The target is the molecular chaperone Skp from Halothiobacillus.

Target sequence: MSLLVLLFAFVGQASAGSVKVGYVNSVALMEQAPQADMAKQALEQEFSPREQEINDLQQQVQGLQNKLDKDGASMSDAERTKLHQQIDQKMLRIQQKQNDFQDDLNLKKSEALGKLQQTVLQAIKEVAAKNGYELVVSDGVVYAAPTVNITNLVAERLKEMVKAKK

Starting nanobody, numbered sequentially like the target: QVQLQESGGGLVQPGGSLRLSCAASGSIADLNNIGWYRQDPGKGRELVALILSNGGTLYAGSVKGRFTISRDNAKNTVYLEMSSLKPEDTAVYYCNAMLRPGSVSFENFWGQGTQVTVSS

Here is the predicted structure of the unmutated complex.
Amino acid sequence: MSLLVLLFAFVGQASAGSVKVGYVNSVALMEQAPQADMAKQALEQEFSPREQEINDLQQQVQGLQNKLDKDGASMSDAERTKLHQQIDQKMLRIQQKQNDFQDDLNLKKSEALGKLQQTVLQAIKEVAAKNGYELVVSDGVVYAAPTVNITNLVAERLKEMVKAKK
Amino acid sequence: QVQLQESGGGLVQPGGSLRLSCAASGSIADLNNIGWYRQDPGKGRELVALILSNGGTLYAGSVKGRFTISRDNAKNTVYLEMSSLKPEDTAVYYCNAMLRPGSVSFENFWGQGTQVTVSS
């Protein structure tokens, strides 16, 4: 009775036809993920007050330079020297705060992007495991039929992940 | 995305003049803290001049009265007019700009730099 040999060959062919591949639009996921909005809000909360502080220093320097421009010829040498020193000190502080702002912003953007990418990857892995996807592709895809596109499924998982943390 | 490109650097004698240009690939009307920085090799960048969003200007004390910063929004260009140049003004000059406070994103843009050399 050779039925076991035929079943083994038939099982091999059926197994070869069961690979499930998904596609995600990673740009769309990064743009629509609620975690991206949360990261943007956190950056604004940290950096908006720091930018306001820099703007306030700039306005202070502008006031001192205007005083020199209007009244400088009638000032004593000592008063002119003091104003120049105040301007120079504040310009240095503006430069230091702008440099710190730029360095911190670059670091925080890079960290936020890395965390968002890890969160999106986790959501993709969970959706894949739940739905039996064995491979998920993203960048460099020339064409994917709508039936393999799991972007919205992953996007819904990302929304669930935010709610679960509350 | 805004890209910045400096030009107008070169070799000049003490007391001479140069005009630096910073051409932007996009609109500069929404940019804040548009300015010029300079850097000697191996040192940090020094703030030279800024244009504020209200149109006011700021200058480092070492260049006040000798340098003038200006912008032409129609040409998407920022200028640094440099006069009475000194050997101490020798540096690579960089253009920098940031998006306005409270905008959708915080973007910081730098040019590639233009060399200014003041020597006899």
């Amino acid at each position: 009775m050779s039925l076991l040999v035929l079943l083994f060959a038939f099982v091999g062919q059926a197994s070869a036809g069961s690979v499930k591949v998904g596609y995600v639009n990673s740009v769309a996921l990064m743009e629509q993920a609620p975690q991206a909005d949360m990261a943007k809000q956190a950056l604004e909360q940290e950096f908006s007050p720091r930018e306001q502080e820099i703007n306030d220093l700039q306005q202070q320097v502008q006031g001192l330079q205007n005083k020199l421009d209007k009244d400088g010829a009638s000032m004593s040498d000592a008063e002119r020297t003091k104003l120049h020193q105040q301007i120079d000190q504040k310009m240095l502080r503006i430069q230091q705060k702008q440099n710190d702002f730029q360095d911190d912003l670059n670091l925080k953007k890079s960290e936020a992007l890395g965390k968002l990418q890890q969160t999106v990857l986790q959501a993709i892995k969970e959706v894949a495991a739940k739905n039996g996807y064995e491979l998920v592709v993203s960048d460099g895809v020339v064409y994917a039929a709508p039936t393999v596109n799991i972007t919205n499924l992953v996007a819904e998982r990302l929304k669930e992940m935010v709610k679960a943390k509350k | 995305q805004v890209q910045l490109q400096e030009s107008g650097g070169g070799l000049v004698q003490p007391g001479g003049s140069l005009r630096l240009s910073c051409a932007a690939s996009g609109s500069i009307a929404d940019l804040n803290n548009i300015g010029w920085y300079r850097q000697d090799p191996g040192k940090g960048r020094e703030l030279v001049a800024l244009i504020l969003s209200n149109g006011g200007t700021l200058y480092a004390g070492s260049v006040k009265g000798r340098f003038t910063i200006s912008r032409d929004n129609a040409k998407n260009t920022v200028y640094l007019e440099m006069s009475s140049l000194k050997p101490e003004d020798t540096a690579v000059y960089y253009c920098n700009a940031m998006l306005r406070p409270g905008s959708v994103s915080f973007e910081n843009f730098w040019g590639q730099g233009t060399q200014v050399t003041v020597s006899s």

All structures and effects here come from computer prediction, not measurement.

## Round 1: CDR3

Problem: Does V104L disrupt the binder's predicted association with Skp?

Solution: No, it promotes it. Valine only grazes Skp's K40 and E44. Leucine settles against both and L43, probably through its longer reach, and its backbone hydrogen-bonds to Skp's K109. Other contacts shift too. This variant becomes the template, the best design so far, on which the next change is made.

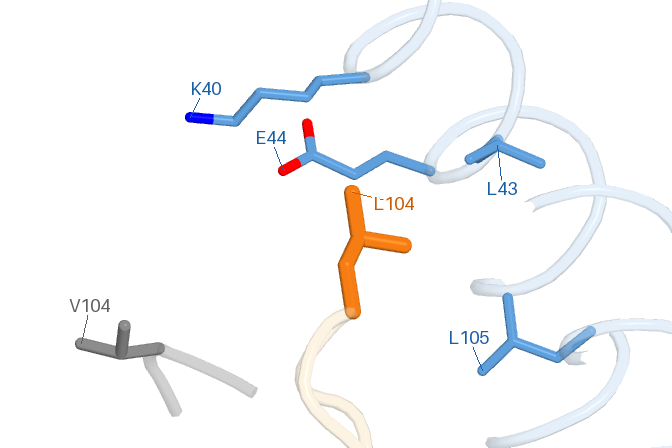
V104L near Skp's K40, L43 and E44, with the old side chain gray (overlaid on the new pose), the new orange and target residues blue. Only one of the repeated predictions is pictured each time, with dashes for its possible hydrogen bonds; the text goes by what most predictions agree on, which may be fewer bonds.

## Round 2: CDR2

Problem: Does L52F reduce predicted binding?

Solution: Yes, sharply. Leucine rests against Skp's Q58, whereas the variant cannot be placed reliably. The ring may be too bulky here. The template keeps leucine.

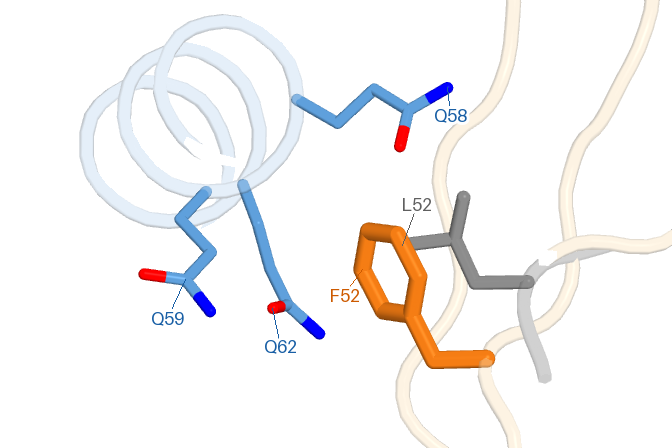
L52F beside Skp's Q58, Q59 and Q62.

## Round 3: CDR2

Problem: Does N54F make a better binder in the prediction?

Solution: No, a worse one, so N54 stays. Asparagine brushes Skp's Q62, while phenylalanine leans on Q59. These polar neighbours may be a poor setting for a hydrophobic ring.

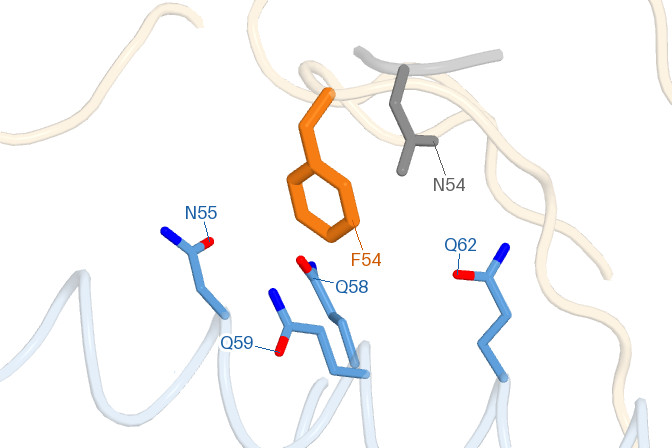
N54F near Skp's Q58, Q59 and Q62.

## Round 4: CDR3

Problem: Is F106L predicted to be beneficial, detrimental or neutral?

Solution: Detrimental, and it is dropped. Phenylalanine spans Skp's F101, Q102 and L105, but leucine reaches only L105. Backbone hydrogen bonds to Skp's Q65 and H84 also disappear. This patch seems to need an aromatic ring's breadth.

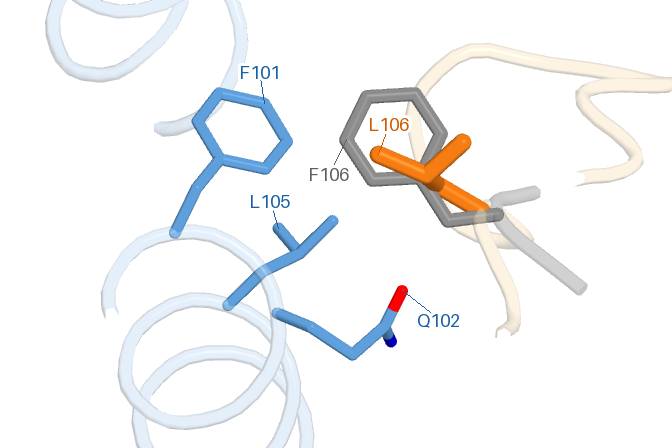
F106L with Skp's F101, Q102 and L105.

## Round 5: CDR2

Problem: Is the S53G+L58I variant expected to hold onto Skp as well as the template?

Solution: Yes, about as well, and the template stands. Position 53 has no lasting contact either way. Isoleucine, similar to leucine in size and hydrophobicity, meets the same Skp residues: Q58, V61, Q62 and M91. Contacts elsewhere come and go.

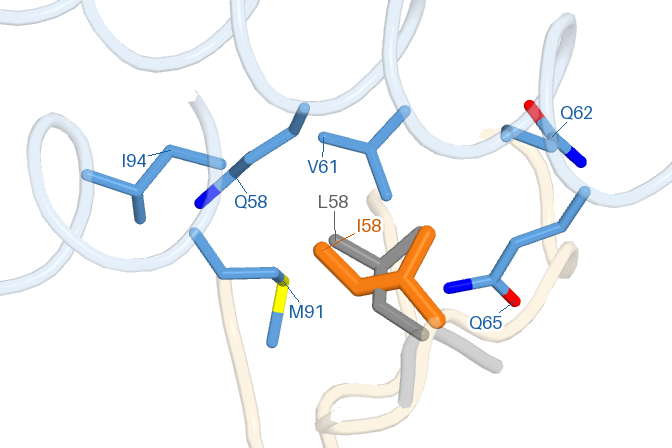
L58I among Skp's Q58, V61, Q62 and M91.

## Round 6: CDR1 and CDR3

Problem: Would the N33S+G102R variant outcompete the template?

Solution: No, it is predicted to lose, so neither change is kept. Asparagine skims Skp's Q58 and Q98, the shorter serine only Q98. Position 102 stays clear of Skp, though losing glycine could restrict the loop. Either change might be responsible.

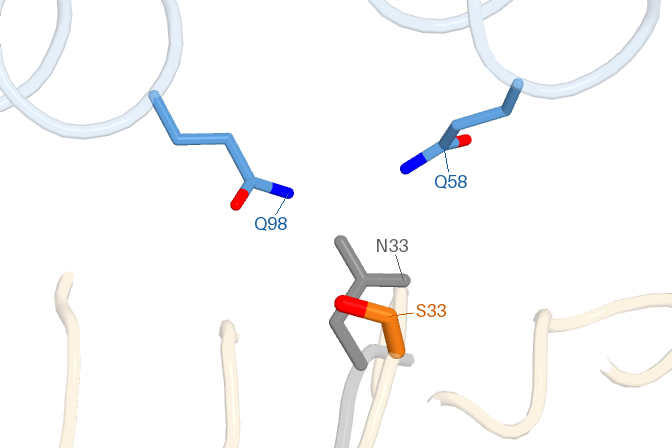
N33S near Skp's Q58 and Q98.

## Round 7: CDR1 and CDR2

Problem: Does L31F+L52V disrupt the modelled association?

Solution: No, association is promoted, and both changes enter the template. Position 31 makes no lasting contact before or after. Valine keeps leucine's contact with Skp's Q58, which also gains a hydrogen bond from the binder's N33. A compact residue at 52 may allow a closer fit, but neither change is tested alone.

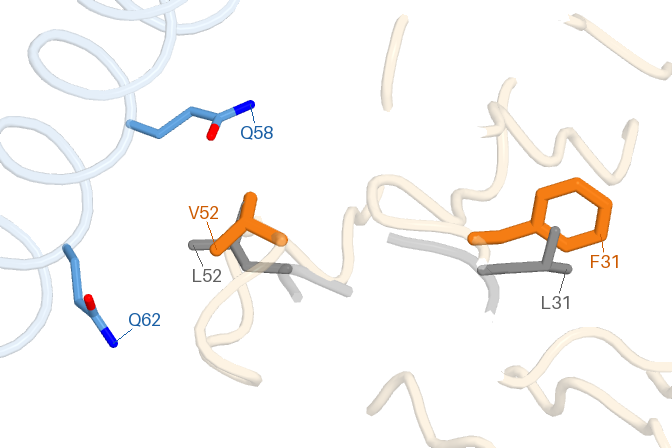
L31F+L52V, with Skp's Q58 and Q62.

## Round 8: CDR2 and CDR3

Problem: Does Y59N+R100L reduce predicted binding?

Solution: Yes, and the template is unchanged. Position 59 keeps its backbone hydrogen bond to Skp's Q65. Leucine at 100 touches Skp's E51, I54 and F101 but cannot replace arginine's salt bridge to E51. That loss is a plausible cause, though Y59N may contribute.

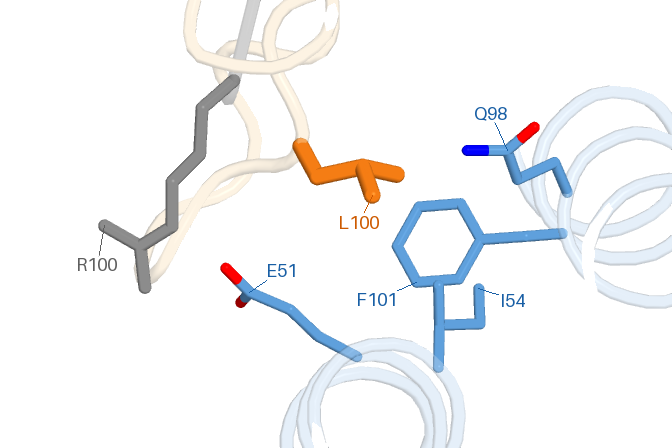
R100L near Skp's E51, I54 and F101.

## Round 9: CDR2 and CDR3

Problem: Does V52T+N108S make a better predicted binder?

Solution: No, it is much the same, and is set aside. Threonine, shaped like valine, still rests on Skp's Q58. Serine at 108 retains asparagine's hydrogen bond to Skp's Q102 but loses its snug fit there, while the binder's P101 picks up contact with Skp's E51.

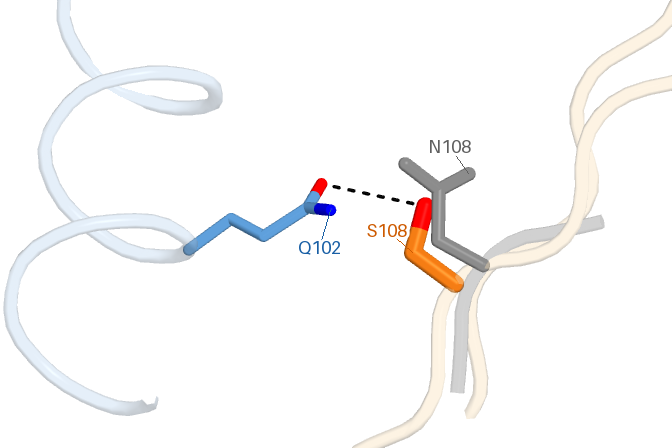
N108S beside Skp's Q102.

## Round 10: CDR1 and CDR3

Problem: Which predicted label fits N32Y+S105D: beneficial, detrimental or neutral?

Solution: Beneficial, and the pair joins the template. N32 has no lasting contact, whereas the longer tyrosine lies against Skp's E51 and hydrogen-bonds to it. S105 only grazes Skp's K109, but the negative aspartate forms a salt bridge with it. The binder's S103 also gains a hydrogen bond to Skp's E44. Both changes look helpful, though their shares are unknown.

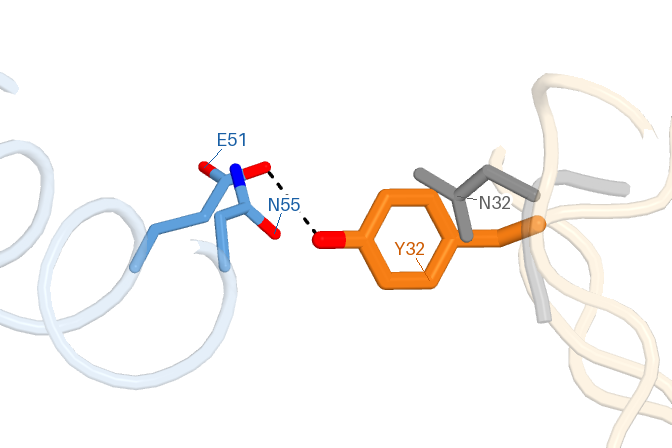
N32Y near Skp's E51 and N55.

## Round 11: CDR1 and CDR3

Problem: Does the D30N+F106Y variant hold on as well as before in the prediction?

Solution: Yes, about equally, so the template stays. Position 30 remains out of contact. Tyrosine preserves the ring's contacts with Skp's F101 and L105, adding Q102 and a hydrogen bond to E51, while the binder's L104 loses touch with Skp's K40. Either ring appears acceptable at 106.

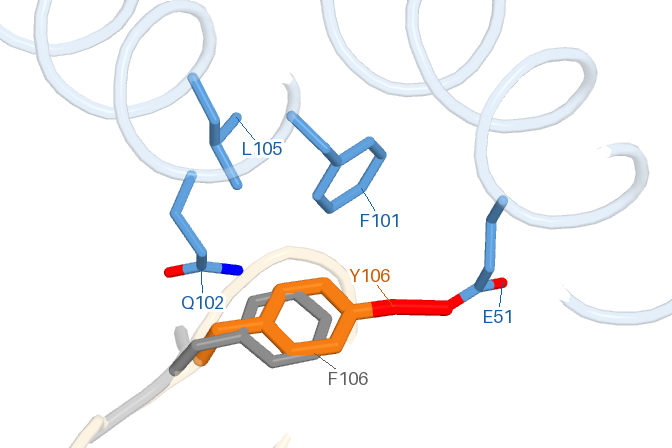
F106Y with Skp's E51, F101, Q102 and L105.

## Round 12: CDR1

Problem: Would the A29S variant outcompete the template for Skp?

Solution: No, it is expected to lose, and alanine stays. Neither residue engages Skp consistently, so the contacts leave this result unexplained.

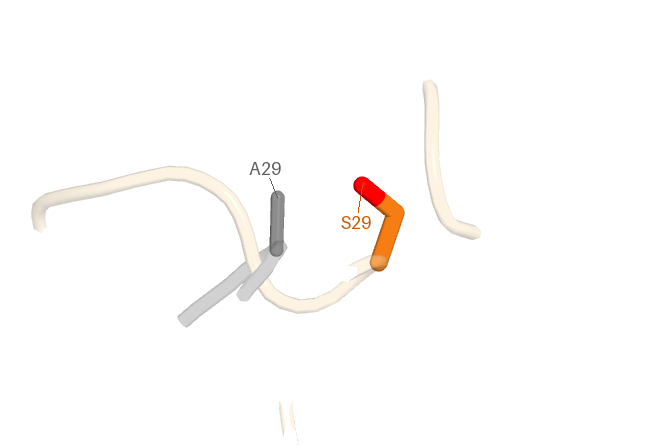
A29S, with no target residue close enough to draw.

## Round 13: CDR2

Problem: Does L58H disrupt the predicted association?

Solution: Yes, severely, so L58 remains. Leucine nestles among Skp's Q58, V61, Q62 and M91, while the histidine variant has no dependable placement. A flat, polar ring probably suits this partly hydrophobic site poorly.

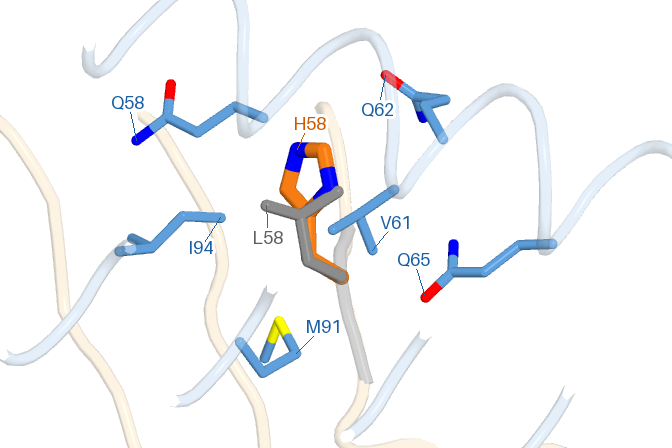
L58H, overlaid on the earlier pose, among Skp's Q58, V61, Q62 and M91.

## Round 14: CDR2

Problem: Does L58F+Y59D reduce computed binding?

Solution: Yes, greatly, and both are discarded. No trustworthy arrangement emerges to compare with L58's fit or Y59's backbone bond to Skp's Q65. Phenylalanine is hydrophobic, so shape may matter at 58 too, but the new charge at 59 could equally be the cause.

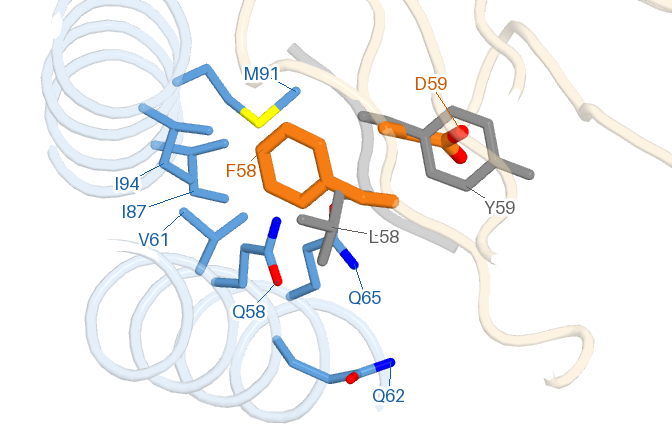
L58F+Y59D, overlaid on the earlier pose, near Skp's V61, Q65 and M91.

## Round 15: CDR2 and CDR3

Problem: Does Y59E+R100I make a better binder in the prediction?

Solution: No, a far worse one, and neither is kept. The backbone bond from 59 to Skp's Q65 survives, but isoleucine gives up arginine's salt bridge, merely skimming Skp's E51 and F101. The binder's S103 also loses its bond to Skp's E44. As in round 8, the two changes cannot be separated.

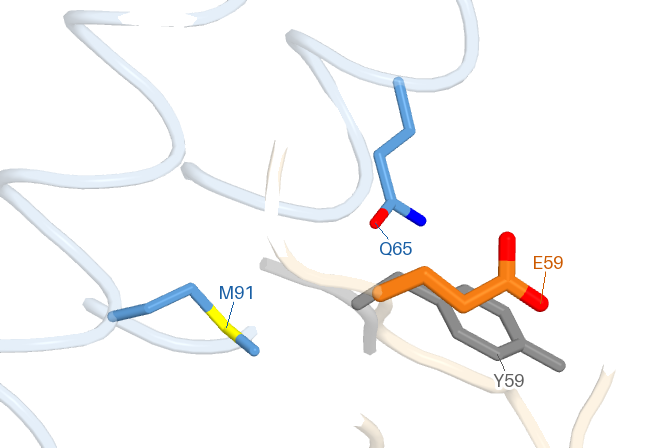
Y59E near Skp's Q65 and M91.

## What Skp wants from a binder

The best design is the round 10 template, carrying L31F+N32Y+L52V+V104L+S105D. It is predicted to bind far better than the start, with moderate confidence in its interface.

Final sequence: QVQLQESGGGLVQPGGSLRLSCAASGSIADFYNIGWYRQDPGKGRELVALIVSNGGTLYAGSVKGRFTISRDNAKNTVYLEMSSLKPEDTAVYYCNAMLRPGSLDFENFWGQGTQVTVSS

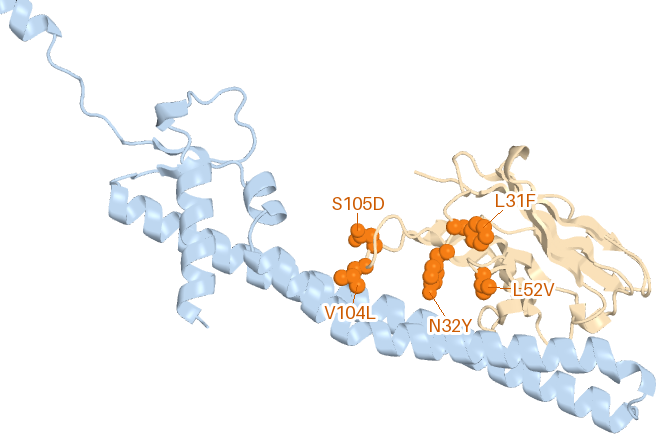
The final complex, with Skp pale blue, the binder pale orange and changed side chains as orange spheres.

Against Skp's helices, the predictions favor leucine at binder position 104, an aromatic ring at 106, leucine or isoleucine at 58, and compact valine or threonine at 52. They also favor polar partners for Skp's charges: Y32 and R100 for E51, and D105 for K109, although these are only tested in paired changes. The framework, never varied, contributes L47 against Skp's M91 and Q95, and K64 in a salt bridge with Skp's D69.

The predictions disfavor phenylalanine at binder positions 52 and 54, rings at 58, leucine at 106, serine at 29, and replacing Y59 and R100 together. An added contact alone does not ensure better predicted binding.